The binder covers a surface of the hydrogenase maturation factor HypA, from Desulfovibrionaceae, where one face of a helix lies beside a strand and its adjoining loop. The surface mixes nonpolar side chains, charged ones and exposed backbone. All structures and binding effects here come from computation, and none is an experimental finding.

The target sequence is MHEATIVLGALTIVEEEMKKLGLNTVSRITLCRGELACVEEQTLQGCFEIASQTGFAQGAELAIERIPISFKCTRCDTIETTKILPSSCRHCGSEHLNLATGRELYVKNFEAE

The starting binder, a nanobody, is QVQLQESGGGLVQAGGSLRLSCAASGRTSSVYAYGWFRQAPGKEREFVATIYWSAGSTYYTDSVKGRFTISRDNAKNTVYLQMNSLKPDDTAVYYCAASSLIIMSYELENLYDYWGQGTQVTVSS

Structure prediction before any mutation:
């Protein structure tokens, strides 16, 4: 699985940004994770805990914020949040729906010194 | 806040090469990643390539791997897309995009908050 690769990738990017800012240690990293992203939240936490046992992120916290699934109707431009994949727009009945959110994965912020 | 200006598009024969440029200006220090997207006539806009500015790491959609190279010039705040072995299927409007987020899902266009106007690339047989 790729959760370890994701964690190591995020740490690499955060470390490079910290170097630009003259910062030495990070205490908290916040990720935004879409509910449809192909990653297990508990596994991400476990991989982060292992990867942050030493180095610039030693002892750091990983916080994960969820991004809900939403769809945009291309007929009426309505955006609706949903827990399941809809077959039609609840506003106008159109079947022309595009996924607007739910697959994202990114670092929202980090706290460092 | 960040303005992106593409250049380098044009007409080229199949098998030929073209280099696109994307000059970034404004508050470019807030940008973590740059990408190229393209939209062929009648199709949805699709991911082509991304480069992380500080790390230099690059990523490509499968259909362009080995033919296209994204790169950067830090001094000029410019991103390039070198396109080799061009095919008629590469015909599209190419857009430069930038993200102020440290994105991991780099193929998702909704994570890019700055966009250029696009430059046309036409590949003839």
């Amino acid at each position: 699985m790729h959760e370890a690769t994701i964690v190591l990738g995020a740490l690499t990017i955060v470390e490079e940004e910290m170097k630009k800012l003259g910062l030495n240690t990070v205490s908290r990293i916040t990720l935004c994770r879409g509910e449809l992203a192909c990653v297990e939240e508990q596994t991400l936490q476990g991989c982060f805990e292992i990867a942050s046992q030493t180095g610039f992120a030693q002892g750091a916290e990983l916080a994960i914020e969820r991004i809900p699934i939403s769809f945009k109707c291309t007929r009426c431009d309505t955006i609706e949040t949903t827990k399941i994949l809809p077959s039609s727009c609840r506003h106008c009945g159109s079947e022309h729906l595009n996924l607007a959110t739910g697959r994202e994965l990114y670092v929202k912020n980090f706290e460092a010194e | 806040q960040v303005q992106l200006q593409e250049s380098g598009g044009g007409l080229v024969q199949a098998g030929g090469s073209l280099r696109l440029s994307c000059a970034a200006s404004g508050r470019t220090s807030s940008v973590y990643a740059y990408g190229w997207f393209r939209q062929a006539p009648g199709k949805e806009r699709e991911f082509v390539a991304t480069i992380y500015w500080s790390a230099g790491s690059t990523y490509y959609t499968d259909s362009v791997k080995g033919r296209f190279t994204i790169s950067r010039d830090n001094a000029k705040n410019t991103v390039y897309l070198q396109m080799n072995s061009l095919k008629p299927d590469d015909t599209a409007v190419y857009y430069c995009a930038a993200s102020s987020l440290i994105i991991m899902s780099y193929e998702l266009e909704n994570l890019y908050d700055y966009w250029g106007q696009g430059t046309q690339v036409t590949v003839s047989s």

Residues are numbered sequentially along each chain, not by an antibody scheme. Each mutant changes the working design, the best binder so far, and replaces it only by outperforming it.

## Proline at 101

What does proline in place of Leu101, in the binder's CDR3 loop, do to binding?

It is predicted to weaken binding greatly. Leucine rests against the target's Tyr106, whereas the mutant cannot be placed on the target with confidence. Proline has less reach and restricts the backbone, and either could be responsible.

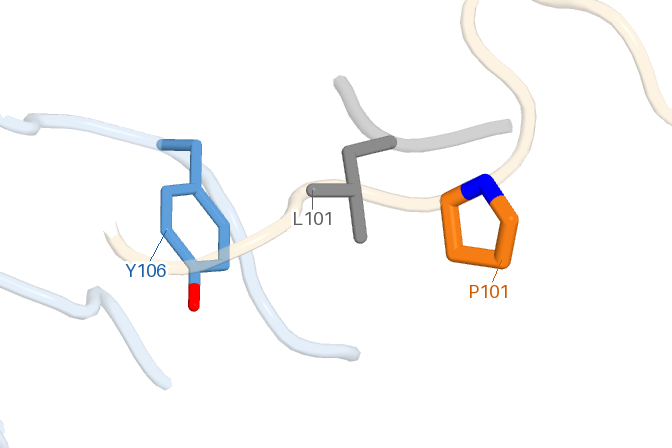
Proline in place of Leu101 near the target's Tyr106, overlaid on the earlier pose, with the old side chain gray, the new one orange and target residues blue. Only one of the repeated predictions is pictured each time, with dashes for its possible hydrogen bonds; only those that persist from model to model count as bonds in the text.

## Phenylalanine at 111

How does the binder fare with phenylalanine in place of Leu111 in CDR3?

The mutation is predicted to be strongly deleterious. Leucine lies against the target's Glu104 and Tyr106, and no reliable pose emerges without it. Phenylalanine is also hydrophobic, so its larger, flat shape may be the problem.

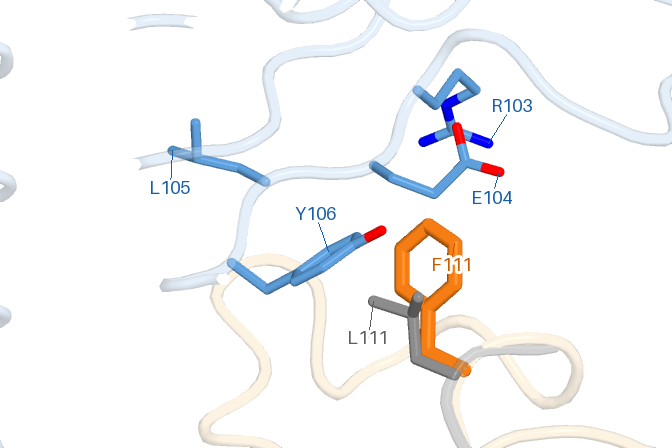
Phenylalanine in place of Leu111, overlaid on the earlier pose, near the target's Glu104 and Tyr106.

## Phenylalanine at 105

What follows from phenylalanine in place of Ser105 in CDR3?

Binding is predicted to weaken sharply. The serine pairs backbone to backbone with the target's Leu105, and its side chain also hydrogen-bonds to that backbone. Phenylalanine has no hydroxyl and needs far more room, which may be why the mutant's placement is uncertain.

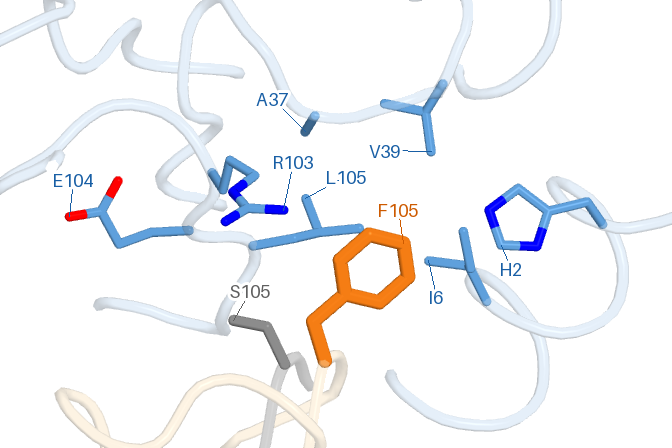
Phenylalanine in place of Ser105, with target residues including Ile6, Glu104 and Leu105.

## Tyrosine at 111

What about tyrosine in place of the binder's Leu111?

This is predicted to be highly deleterious. Leucine's fit against the target's Glu104 and Tyr106 again gives way to an unreliable pose. Both aromatics fare badly, suggesting that the ring is unwelcome with or without a hydroxyl.

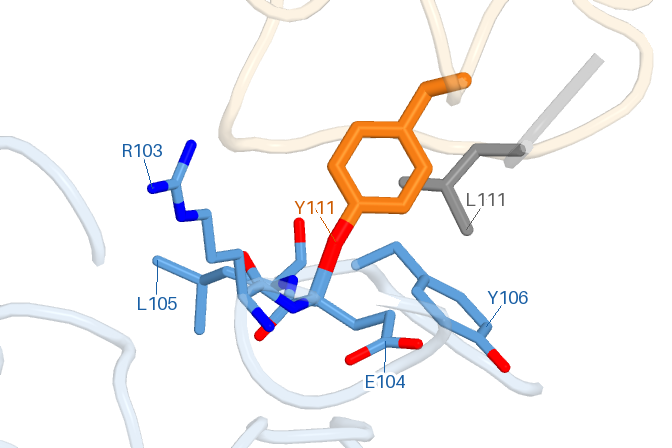
Tyrosine in place of Leu111, overlaid on the earlier pose, beside the target's Arg103 to Tyr106.

## Leucine at 110

What is the effect of leucine in place of Asn110 in CDR3?

It is predicted to weaken binding. Asparagine hydrogen-bonds to the target's Glu104, while leucine can only lean on it. The binder's Met104 gains contact with the target's Ile6, but the binder's Ser54 loses its hydrogen bond to the target's Glu17. A polar partner seems to suit the charged Glu104 better.

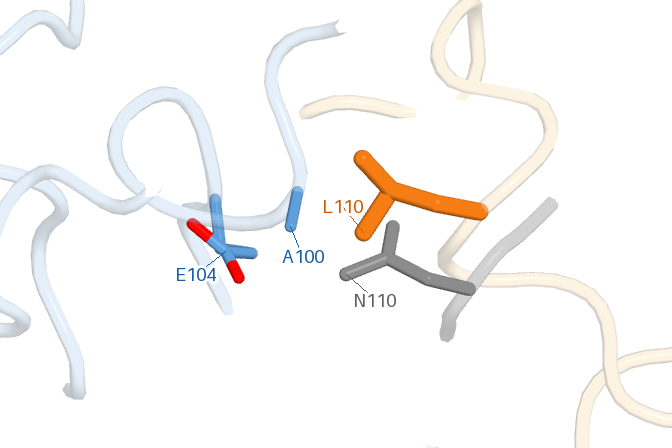
Leucine in place of Asn110, near the target's Ala100 and Glu104.

## Asparagine at 33

How does asparagine in place of Ala33, in CDR1, affect binding?

The mutation is predicted to be beneficial, and this mutant becomes the working design. Neither residue touches the target consistently, so the contacts do not explain the gain. An indirect effect on the binder's loops is possible.

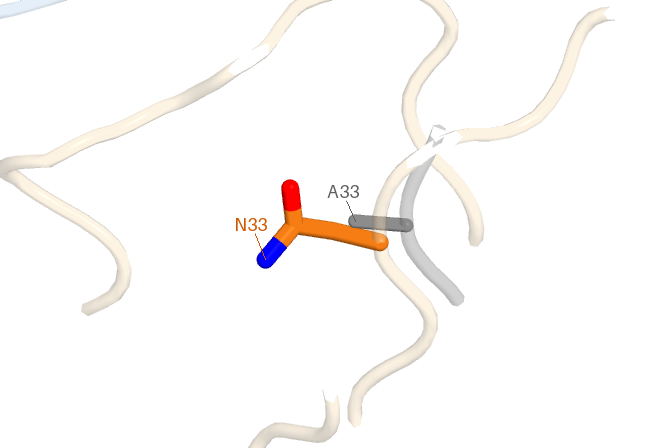
Asparagine in place of Ala33, with no target residue close enough to be drawn.

## Tryptophan at 52

What comes of tryptophan in place of Tyr52 in CDR2?

Binding is predicted to weaken. Both rings sit against Ile13 on the target's helix. The binder gains a hydrogen bond from Tyr32 to the target's Glu17 and a salt bridge from Glu107 to the target's Arg103, but its Ser54 no longer bonds to Glu17. The larger ring may shift the binder, and the new contacts apparently do not compensate.

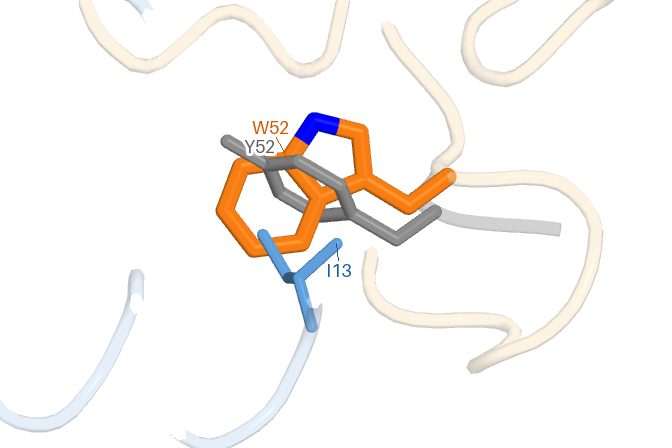
Tryptophan in place of Tyr52, beside the target's Ile13.

## Histidine at 54

How does histidine in place of Ser54, in CDR2, compare?

It is predicted to be deleterious. Serine touches the target's Glu16 and hydrogen-bonds to its Glu17. Histidine gives up both and rests on the target's Lys20, suggesting that a small hydroxyl fits between the glutamates better than a ring does.

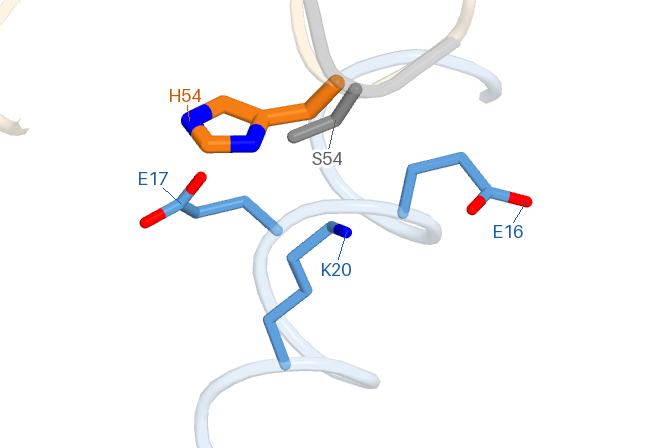
Histidine in place of Ser54, with the target's Glu16, Glu17 and Lys20.

## Alanine at 104

What happens with alanine in place of Met104 in CDR3?

The mutation is predicted to weaken binding severely. Methionine reaches the target's Ala10, Ile13 and Leu105, while its backbone bonds to that leucine. The alanine mutant has no dependable pose, probably because a methyl group cannot fill this hydrophobic space between helix and strand.

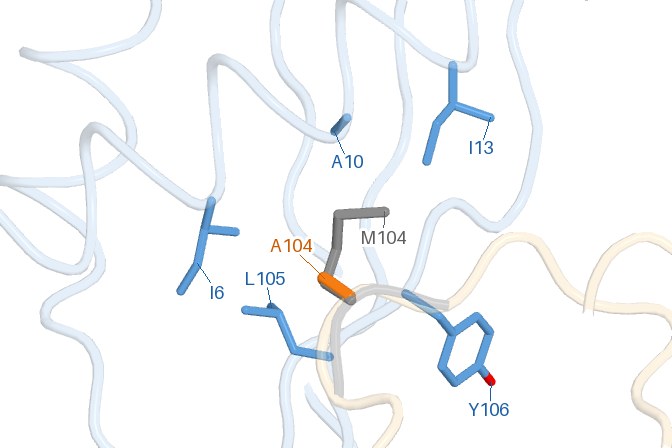
Alanine in place of Met104, with target residues including Ala10, Ile13 and Leu105.

## Proline at 103

What does proline in place of Ile103 do within CDR3?

It is predicted to strengthen binding, and it joins Asn33 in the working design. Isoleucine presses on the target's Tyr106, while proline only grazes that residue and the neighboring Leu105. Added contact therefore does not explain the gain. Proline may instead hold the loop in a shape suited to the strand.

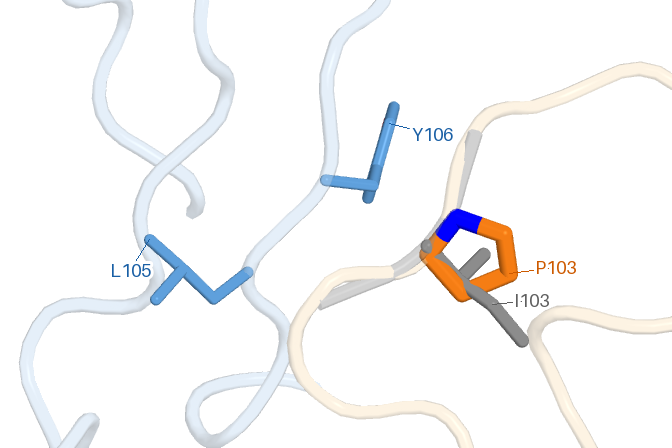
Proline in place of Ile103, near the target's Leu105 and Tyr106.

## Serine at 55

What is the result of serine in place of Ala55 in CDR2?

The change is predicted to be strongly deleterious. Alanine nestles against the target's Ile13 and Glu16, but serine merely brushes Glu16. The binder's Met104 also loses touch with the target's Ile6. A hydroxyl may be poorly accommodated where a methyl group meets the nonpolar Ile13.

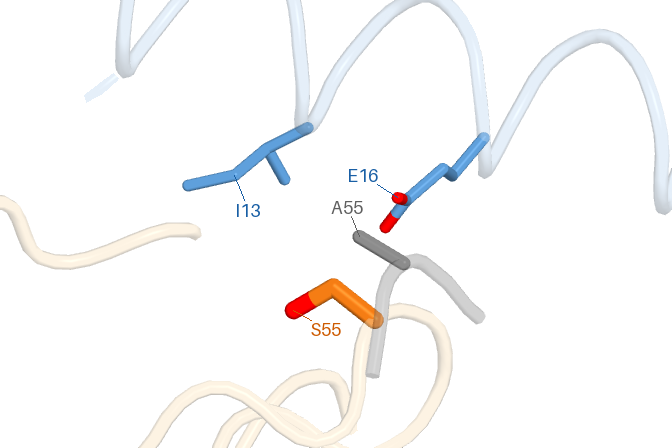
Serine in place of Ala55, with the target's Ile13 and Glu16.

## Tryptophan at 103

How does the working design respond to tryptophan in place of Pro103?

Predicted binding weakens greatly. Where proline makes only glancing contact, tryptophan reaches the target's Ile6, Ala10, Ile13, Leu31 and Leu105 to Val107. It also takes over the backbone bond to Val107 from the binder's Ile102.

The binder's Met104 leaves the target's Ile6 and Ala10 for Tyr106, and Ile102 picks up the target's Phe110. The loop appears to slip along the strand, so the ring's broad contact comes at the expense of its neighbors' fit.

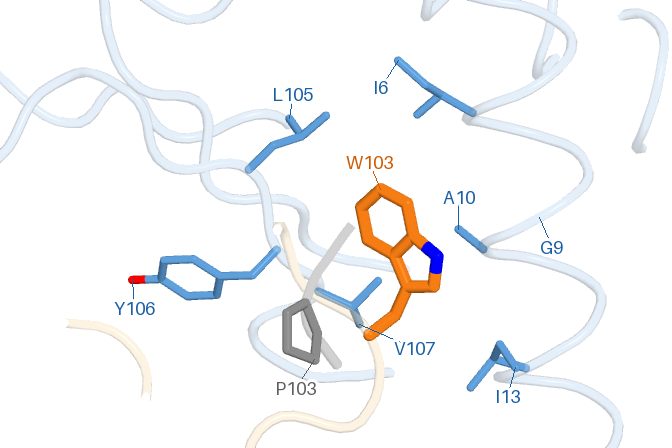
Tryptophan in place of Pro103, among target residues including Ile6, Ala10, Ile13 and Val107.

## Tyrosine at 105

What does tyrosine in place of the binder's Ser105 bring?

It is predicted to be highly deleterious. Serine fits against the target's Leu105 and hydrogen-bonds to its backbone, whereas the mutant finds no trustworthy pose. Tyrosine retains a hydroxyl, but probably carries it too far out on a bulky ring to do the same job.

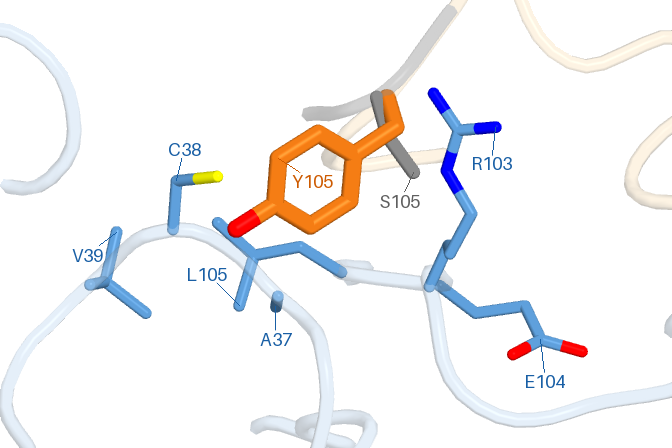
Tyrosine in place of Ser105, overlaid on the earlier pose, near target residues including Val39, Glu104 and Leu105.

## Leucine at 104

How does leucine in place of the binder's Met104 perform?

The mutation is predicted to be beneficial and is carried into the working design. Leucine keeps the contacts with the target's Ala10 and Leu105, including the backbone bond, and trades the target's Ile6 for Tyr106 and Val107. Unlike alanine it retains hydrophobic bulk, and its branched shape may fit the strand better than methionine's flexible chain.

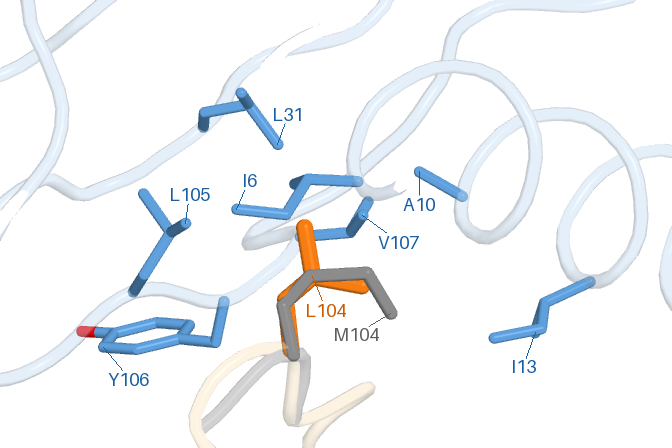
Leucine in place of Met104, with target residues including Ala10, Leu105, Tyr106 and Val107.

## Tyrosine at 103

What happens with tyrosine in place of the binder's Pro103?

It is predicted to weaken binding substantially. Tyrosine rests on the target's Tyr106, which proline only skims, and the binder's Ser54 gains a hydrogen bond to the target's Lys20. However, the binder's Leu104 loses the target's Val107, and its Asn110 loses both a bond to the target's Ala100 backbone and its packing against Glu104. As with tryptophan, a large ring seems to unsettle the surrounding loop.

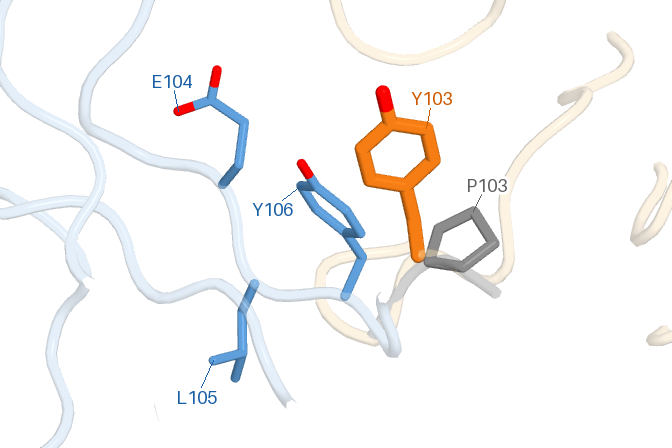
Tyrosine in place of Pro103, beside the target's Glu104, Leu105 and Tyr106.

## Valine at 102

What is the effect of valine in place of Ile102 in CDR3?

The mutation is predicted to be strongly deleterious. Both residues touch the target's Ile13 and Val107 and pair with the backbone of Val107. The binder's Asn110 stops packing against the target's Glu104, but that hardly explains so large a drop. Valine, one carbon smaller, may fill the space less snugly.

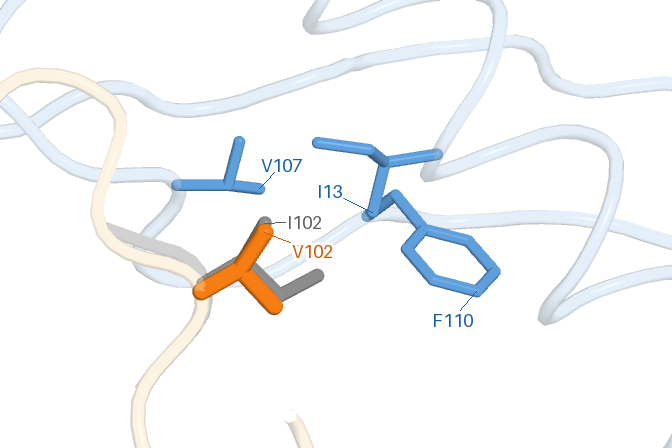
Valine in place of Ile102, with the target's Ile13, Val107 and Phe110.

## Leucine at 105

How does the binder fare with leucine in place of Ser105?

Binding is predicted to weaken greatly. The new leucine still touches the target's Leu105 and pairs with its backbone, but serine's side-chain hydrogen bond is gone. A new contact from the binder's Leu104 to the target's Leu31 does not make up for it. Together with the aromatic mutants, this suggests a need for a small, polar residue.

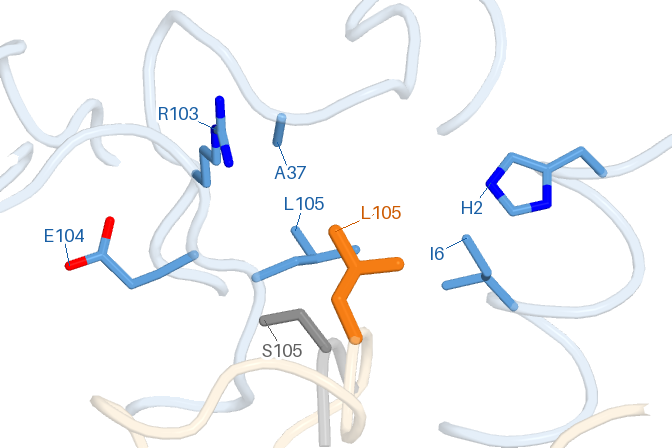
Leucine in place of Ser105, with target residues including Ile6, Glu104 and Leu105.

## What the target asks of a binder

The best design has asparagine in place of Ala33, proline in place of Ile103 and leucine in place of Met104. It is predicted to bind much more strongly than the starting nanobody, with a confidently modelled interface.

Its sequence is QVQLQESGGGLVQAGGSLRLSCAASGRTSSVYNYGWFRQAPGKEREFVATIYWSAGSTYYTDSVKGRFTISRDNAKNTVYLQMNSLKPDDTAVYYCAASSLIPLSYELENLYDYWGQGTQVTVSS

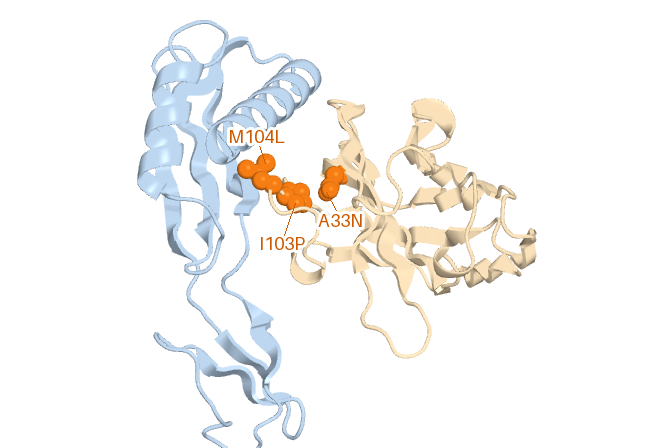
The final complex, with the target pale blue, the binder pale orange and the side chains that differ from the start as orange spheres.

The predictions favor a CDR3 that pairs with the target's strand, through backbone bonds from binder positions 102, 104 and 105 to the target's Val107 and Leu105. In the binder, isoleucine at 102 and leucine at 104 fill the hydrophobic space between strand and helix, and leucines at 101 and 111 lie against the target's Tyr106. Serine is preferred at binder position 105 and asparagine at 110, both for hydrogen bonding. Proline at 103 and asparagine at 33 are favored despite little or no direct contact.

Along the helix, the predictions favor the binder's Tyr52 and Ala55 against the target's Ile13, and its Ser54 bonded to the target's Glu17. They disfavor aromatic rings at binder positions 103, 105 and 111, larger residues at 52, 54 and 55, proline at 101, leucine at 105 or 110, and trimming 102 to valine or 104 to alanine.